User: What surface does this minibinder cover on its target, a SLOG family protein from Xanthobacter?

Target: MTRIVVTGGRNYGFVPPHTPLDAYRDAKDRADQERARLDRIMDAALDRLLLTHLASGRCRTGADELAMRWARRRKVPFTGFMADWRQFGNAAGPERNGRMLREFRPDKVLAFPGGDGTADCVRQAGALGIEVIRIDWK

Starting binder: NSNLSDEEKLEEIEDKAFKEHYELLFIYYRTGNFELIKEIFRRLKAMGLIDLTIAIYFESKEFLTPELKRKIKEFFKELGIELKNDN

Modelled complex:
Amino acid sequence: MTRIVVTGGRNYGFVPPHTPLDAYRDAKDRADQERARLDRIMDAALDRLLLTHLASGRCRTGADELAMRWARRRKVPFTGFMADWRQFGNAAGPERNGRMLREFRPDKVLAFPGGDGTADCVRQAGALGIEVIRIDWK
Amino acid sequence: NSNLSDEEKLEEIEDKAFKEHYELLFIYYRTGNFELIKEIFRRLKAMGLIDLTIAIYFESKEFLTPELKRKIKEFFKELGIELKNDN
């Protein structure tokens, strides 16, 4: 029985907000491939890691959102941890990452490609001795 | 829906509002239409969704030029929206 936190970029599986029209098709194709890859990896976690409980940062895009949608489709128990941007501003992401790791107590963090927020979650997980499985998209 | 807590109902409202307005933000970001970007933030505030409005700013600000970010911050001041720890 394995408790997993998913982390990853806000654009993983999504078209970035400022994508020019002449780049949109390529961005959409990449996003679709990333969604398919996340689904395959999460299905493998269910079968091979005996995943039983999932959490993510509850960002309304990216890997957080895709992981939640996957959990709902597969009927895997899911806990979302929202950042409090109003109270913490720039510190909201790191605060939420710490709170998520302490309260959910995952056995593993599954890290999809991402930016500074993903790196922070990985760093905090390492400091707590939590195994991090990194997904390298190319 | 009828068996959701008040917090779960608010989250559902916020998720729906995000989905409806986030796609419009893609269009307005792509076309550079700052007046329509302002209209989205006005609408979200008028719906009482202050936390969502602030979240969208912080989650999207890395994609903004310094000048556009300054314009949005000034507009938030006009709306009476405080942005803490945005250094």

Model: It covers a surface rich in arginines, with exposed rings among them. The binder's helix 1 faces target Arg58, Arg60 and Pro17, helix 3 lies across target Trp85 and Arg86 toward Arg10, and the tail meets target Phe88 and Asn90. All structures and binding outcomes here are computed, not measured.

User: Taking the best design so far as each round's baseline, evaluate the effect of Y29M with F58L on affinity.

Model: Predicted affinity falls sharply, and the model cannot place the binder reliably. Binder Phe58 rests on target Trp85 and Gly89, while Tyr29 has no stable contact. Losing the phenyl ring is a plausible cause, but the mutations are not separated.

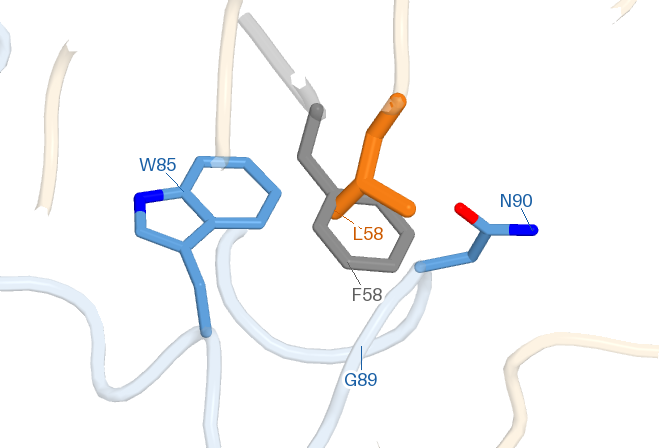
F58L near target Trp85, Gly89 and Asn90, with the old side chain gray, the new orange and target residues blue. In every panel, a dashed line is a polar contact in that particular model; the text counts only contacts that most of the models share.

User: Will the target be bound less tightly after F58H with E59W?

Model: Yes, less tightly, by prediction. In helix 3, His58 keeps the contacts with target Trp85 and Gly89, though its ring is more polar. Binder Trp59 gives up target Trp85 for Arg10 and Thr61. Either mutation could weaken packing around Trp85.

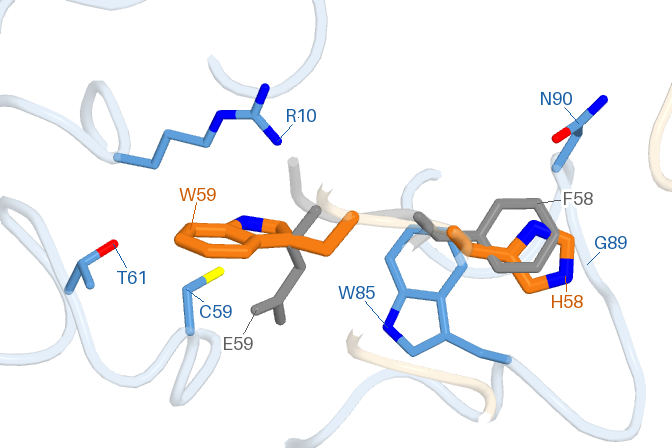
F58H and E59W near target Arg10, Thr61 and Trp85.

User: Is D51L with D86Q an upgrade?

Model: No, a large predicted downgrade, with no dependable pose. Leucine cannot reproduce binder Asp51's salt bridge to target Arg86. That seems the likelier cost, since Asp86 in the tail only grazes target Asn90.

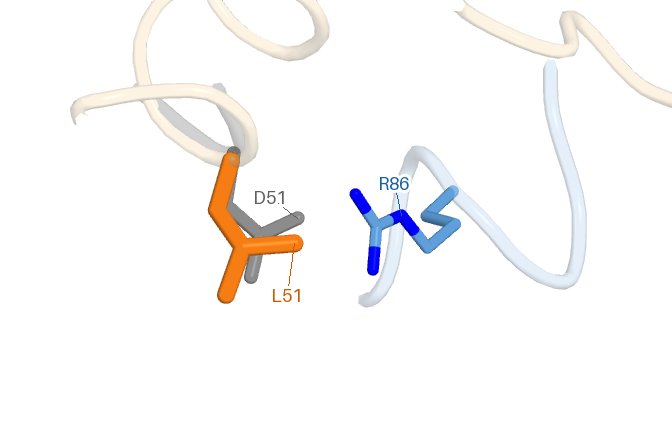
D51L beside target Arg86.

User: Should F18L with E62F be avoided?

Model: Yes, predicted binding drops steeply and the pose becomes uncertain. The binder loses both the Phe18 ring, which lies against target Arg60 and Thr61, and the Glu62 charge, which pairs with target Arg10. Their shares of the loss are unresolved.

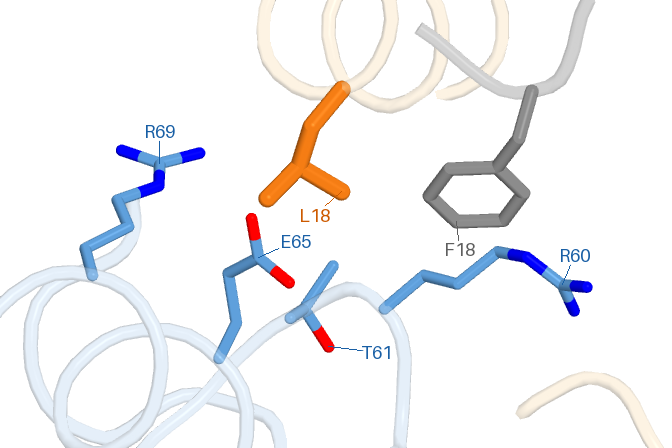
F18L, laid onto the earlier design's pose, near target Arg60 and Thr61.

User: Does N85T with N87Y give better affinity than the baseline has?

Model: No, much poorer predicted affinity. Both tail asparagines hydrogen-bond to target Asn90 through their backbones. Binder Thr85 still reaches target Phe88 and adds Gly89, but loses Asn90, which Tyr87 only brushes. The tail appears to shift off an anchor.

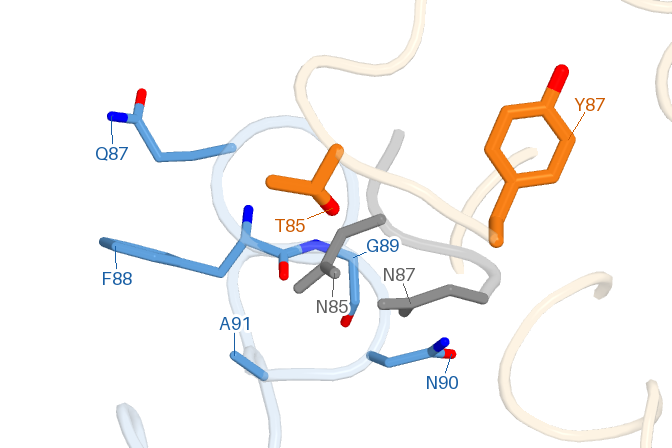
N85T and N87Y near target Phe88, Gly89 and Asn90.

User: How does E62W affect affinity?

Model: Predicted affinity increases, and this becomes the baseline. Position 62 in helix 3 trades its salt bridge with target Arg10 for packing against Arg10 and His18. A broad indole can lie along an arginine, which may be worth more than an exposed charge pair.

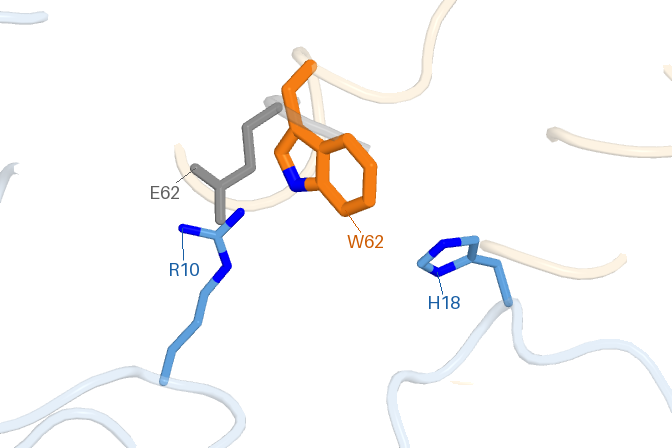
E62W beside target Arg10 and His18.

User: Will binding be looser after E11K with E59D?

Model: Yes, far looser in the prediction, with no trustworthy pose. Binder Glu11 pairs with target Arg58 and touches Met82, so lysine puts like charges together. The shorter Asp59 may also miss target Trp85, which Glu59 reaches.

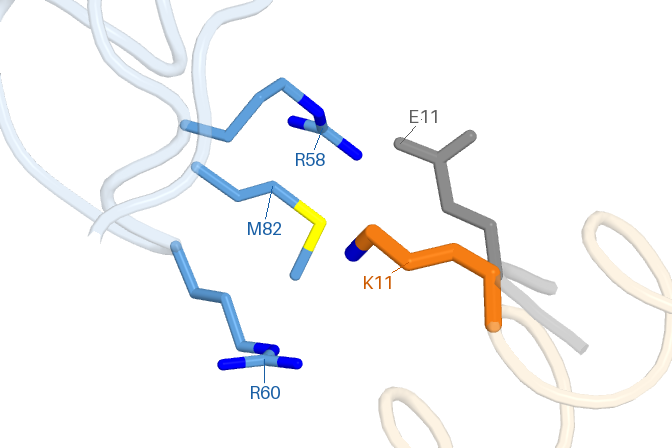
E11K near target Arg58, Arg60 and Met82.

User: Would E23S be an upgrade?

Model: No, more of a predicted sidegrade, and it is not kept. Glu23 in helix 1 just skims target Pro17, and serine makes no lasting contact. Binder Tyr22 and Leu25 gain contacts around target Pro17 while Trp62 and Phe63 lose target His18, with no net benefit.

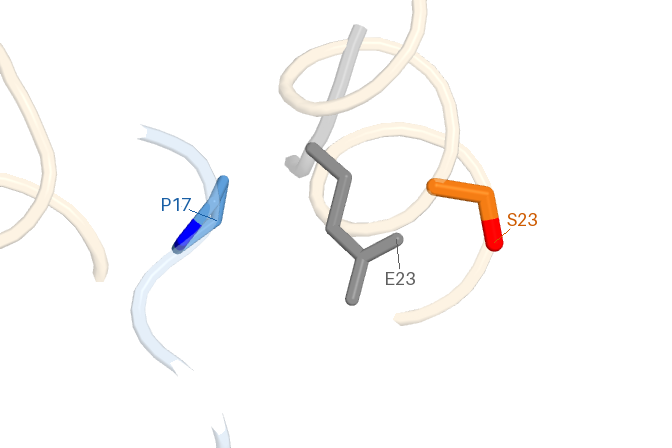
E23S near target Pro17.

User: Is E11Y one to avoid?

Model: Yes, predicted binding drops. Tyrosine packs against target Arg58, Arg60 and Met82 but forfeits the Arg58 salt bridge. Binder Asp15 also loses its bridges to both arginines, although Glu12 gains one to target Arg72. This patch seems to prefer charge pairing to added bulk.

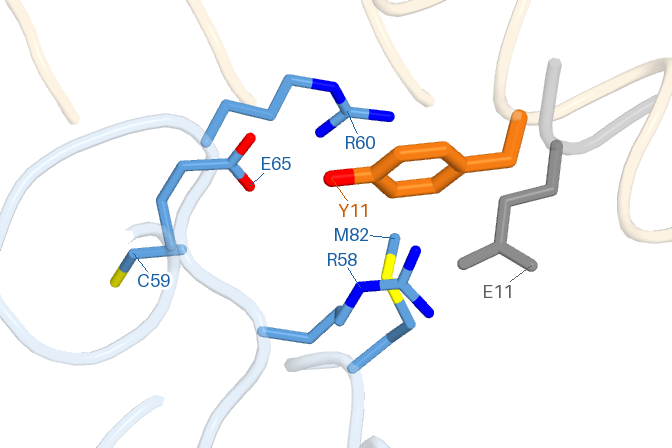
E11Y near target Arg58, Arg60 and Met82.

User: Does Y22R with N85D beat the baseline's affinity?

Model: No, predicted affinity is much poorer. Arg22 in helix 1 makes fuller contact with target Pro17, but binder Asp85 loses the hydrogen bonds to target Phe88 and Asn90. Binder Trp62 and Phe63 also leave target His18. A loosened tail is again a suspect, though not an isolated one.

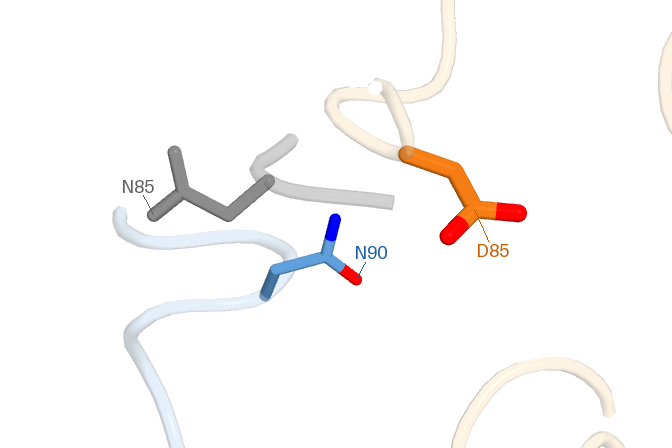
N85D near target Asn90, with the old binder laid onto the new pose.

User: Evaluate the effect of D51Q on affinity.

Model: Predicted affinity decreases. Binder Gln51 still lies against target Arg86 but forms no salt bridge, and new contacts with target Pro17 and Gln87 do not compensate. Together with the leucine variant, this suggests the position needs negative charge.

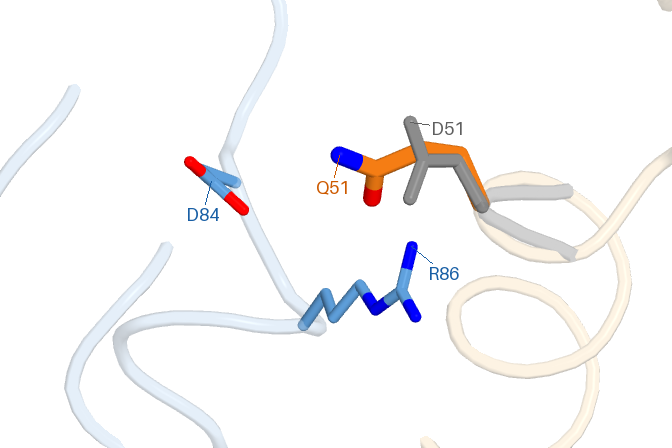
D51Q near target Asp84 and Arg86.

User: Will the target be held less tightly after E7D with H21F?

Model: No, more tightly, by prediction, and both join E62W in the baseline. Neither helix 1 position contacts the target consistently, before or after. Binder Tyr22 now hydrogen-bonds to the backbone of target Val15 and, with Leu25, packs on Pro17, while Trp62 and Phe63 release target His18. E23S brings similar shifts without a gain, so the contacts do not explain this result, and neither mutation can be credited alone.

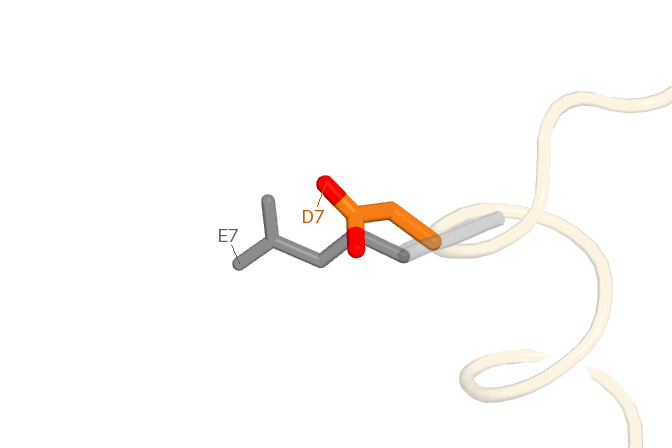
E7D, with no target residue close enough to be drawn.

User: Is Y29A with F63Y an upgrade?

Model: No, a predicted downgrade. In this baseline, binder Tyr29 covers target Pro17 and His18, which alanine hardly reaches. Binder Tyr63 retains phenylalanine's packing on target Pro16, Pro17 and Thr61 and adds hydrogen bonds, but binder Glu59 loses target Cys59 and Arg60. Lost ring coverage or a disturbed helix 3 could outweigh the new bonds.

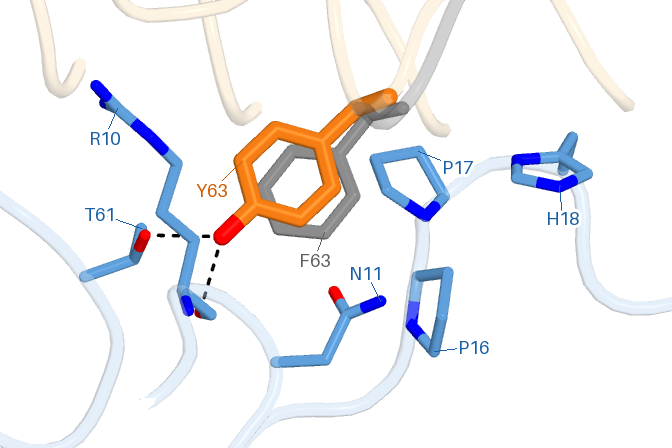
F63Y near target Arg10, Pro16, Pro17, His18 and Thr61.

User: Should A55S be avoided?

Model: Not necessarily; it is predicted to be neutral, and the baseline stays. Both residues sit in helix 3 against target Trp85, so a small side chain seems sufficient, with or without a hydroxyl.

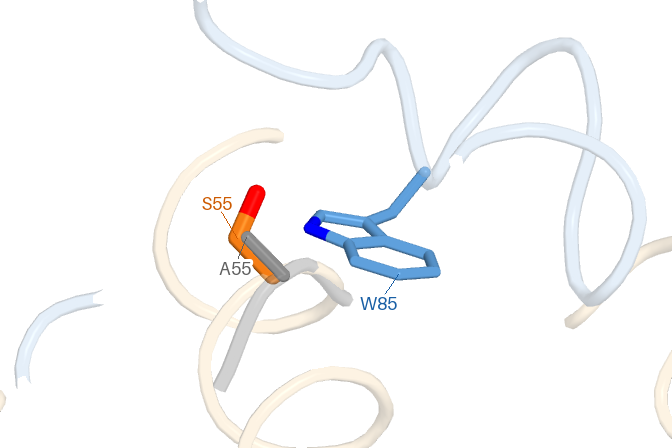
A55S beside target Trp85.

User: Does E14R improve on the baseline's affinity?

Model: No, predicted affinity is poorer. Glu14 in helix 1 forms a salt bridge with target Arg60, whereas arginine only grazes Arg60 and Met82, probably because like charges repel. Binder Glu11 picks up a bridge to Arg60, without making up the loss.

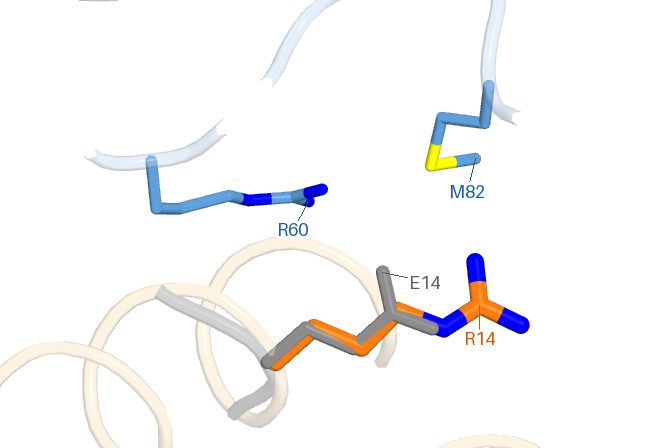
E14R near target Arg60 and Met82.

User: What effect does R30K have on affinity?

Model: None discernible in the prediction, so it is not carried forward. Arg30 in helix 1 touches target Leu21 and lysine lets go, suggesting that this contact contributes little.

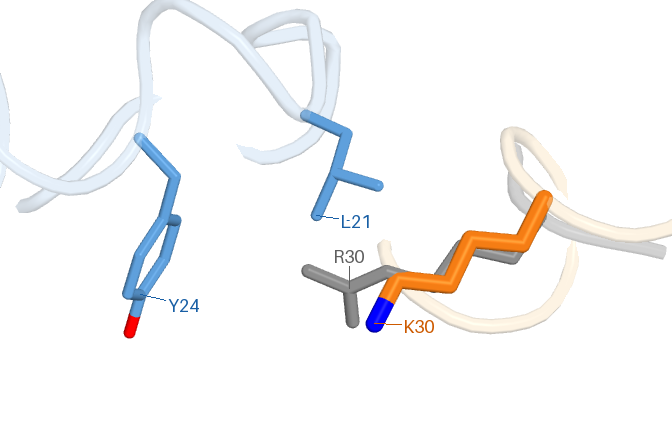
R30K near target Leu21 and Tyr24.

User: Will binding weaken after F26W with I54Q?

Model: Yes, greatly, by prediction. Trp26 in helix 1 adds target Pro16 and Tyr24 to phenylalanine's contacts with Val15 and Pro17. In helix 3, polar Gln54 abandons isoleucine's packing on target Trp85 and scarcely meets Arg86, which binder Ile50 also loses. That lost nonpolar packing may dominate, though the larger ring could contribute.

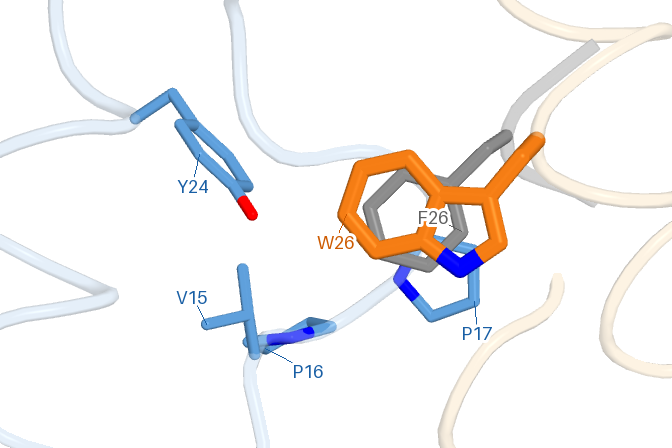
F26W near target Val15, Pro16, Pro17 and Tyr24.

User: Is I54M with E59Y an upgrade?

Model: No, a large predicted downgrade. Binder Met54 keeps target Arg86 but loses Trp85. In the baseline, binder Glu59 hydrogen-bonds to target Arg10, Arg60 and Trp85. Tyrosine gives up those bonds and turns toward target Met82 and Ala83, still touching Trp85. Both positions seem to need a close fit, but their effects are not separated.

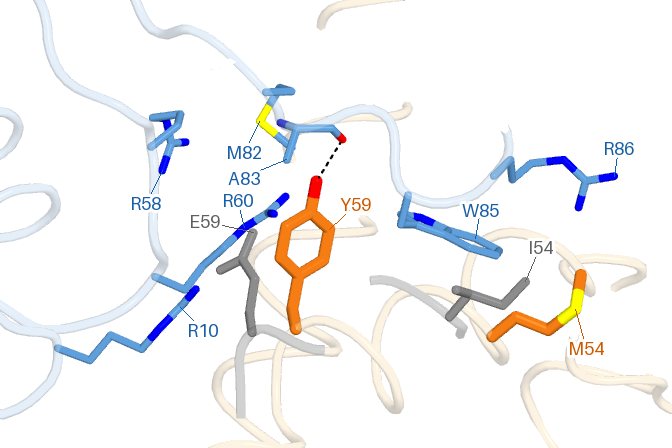
I54M and E59Y near target Arg60, Met82, Ala83, Trp85 and Arg86.

User: Which design is best overall, and what does this target want from a binder?

Model: The best carries E7D, H21F and E62W. It is predicted to bind far better than the start, with a confidently modelled interface.

Final binder: NSNLSDDEKLEEIEDKAFKEFYELLFIYYRTGNFELIKEIFRRLKAMGLIDLTIAIYFESKWFLTPELKRKIKEFFKELGIELKNDN

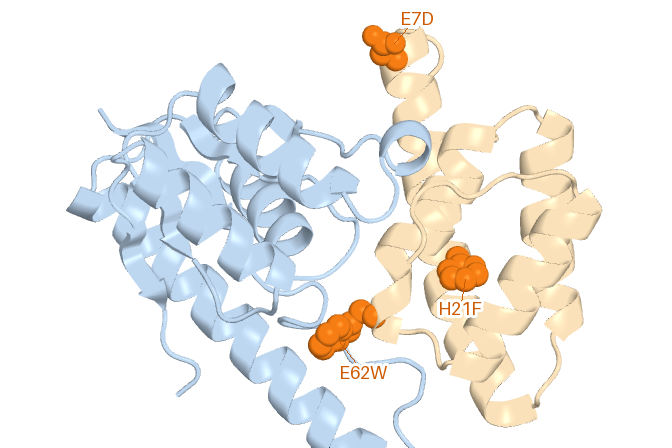
The whole final complex, with the target pale blue, the binder pale orange and side chains that differ from the start as orange spheres.

The predictions favor acidic side chains facing the target's arginines: binder Glu11, Glu14 and Asp15 at Arg58 and Arg60, and binder Asp51 at Arg86. They also favor tryptophan at binder position 62, which ends up against target Asn11.

Around target Trp85, they favor branched, nonpolar Ile54, a small residue at 55, aromatic Phe58 and hydrogen-bonding Glu59. Binder Tyr22, Leu25, Phe26, Tyr29 and Phe63 cover the target's Pro17 loop, Phe18 rests on target Arg60, and Asn85 holds the tail against target Phe88 and Asn90. Apart from position 55, the evidence for these comes from modelled contacts and paired mutations, so it is less certain.

Binder positions 23 and 30 tolerate the substitutions tried. The predictions argue against neutralizing or reversing the acids at 11, 14 and 51, disturbing the packing on target Trp85, or pulling the tail away from target Asn90, even when new contacts appear in exchange.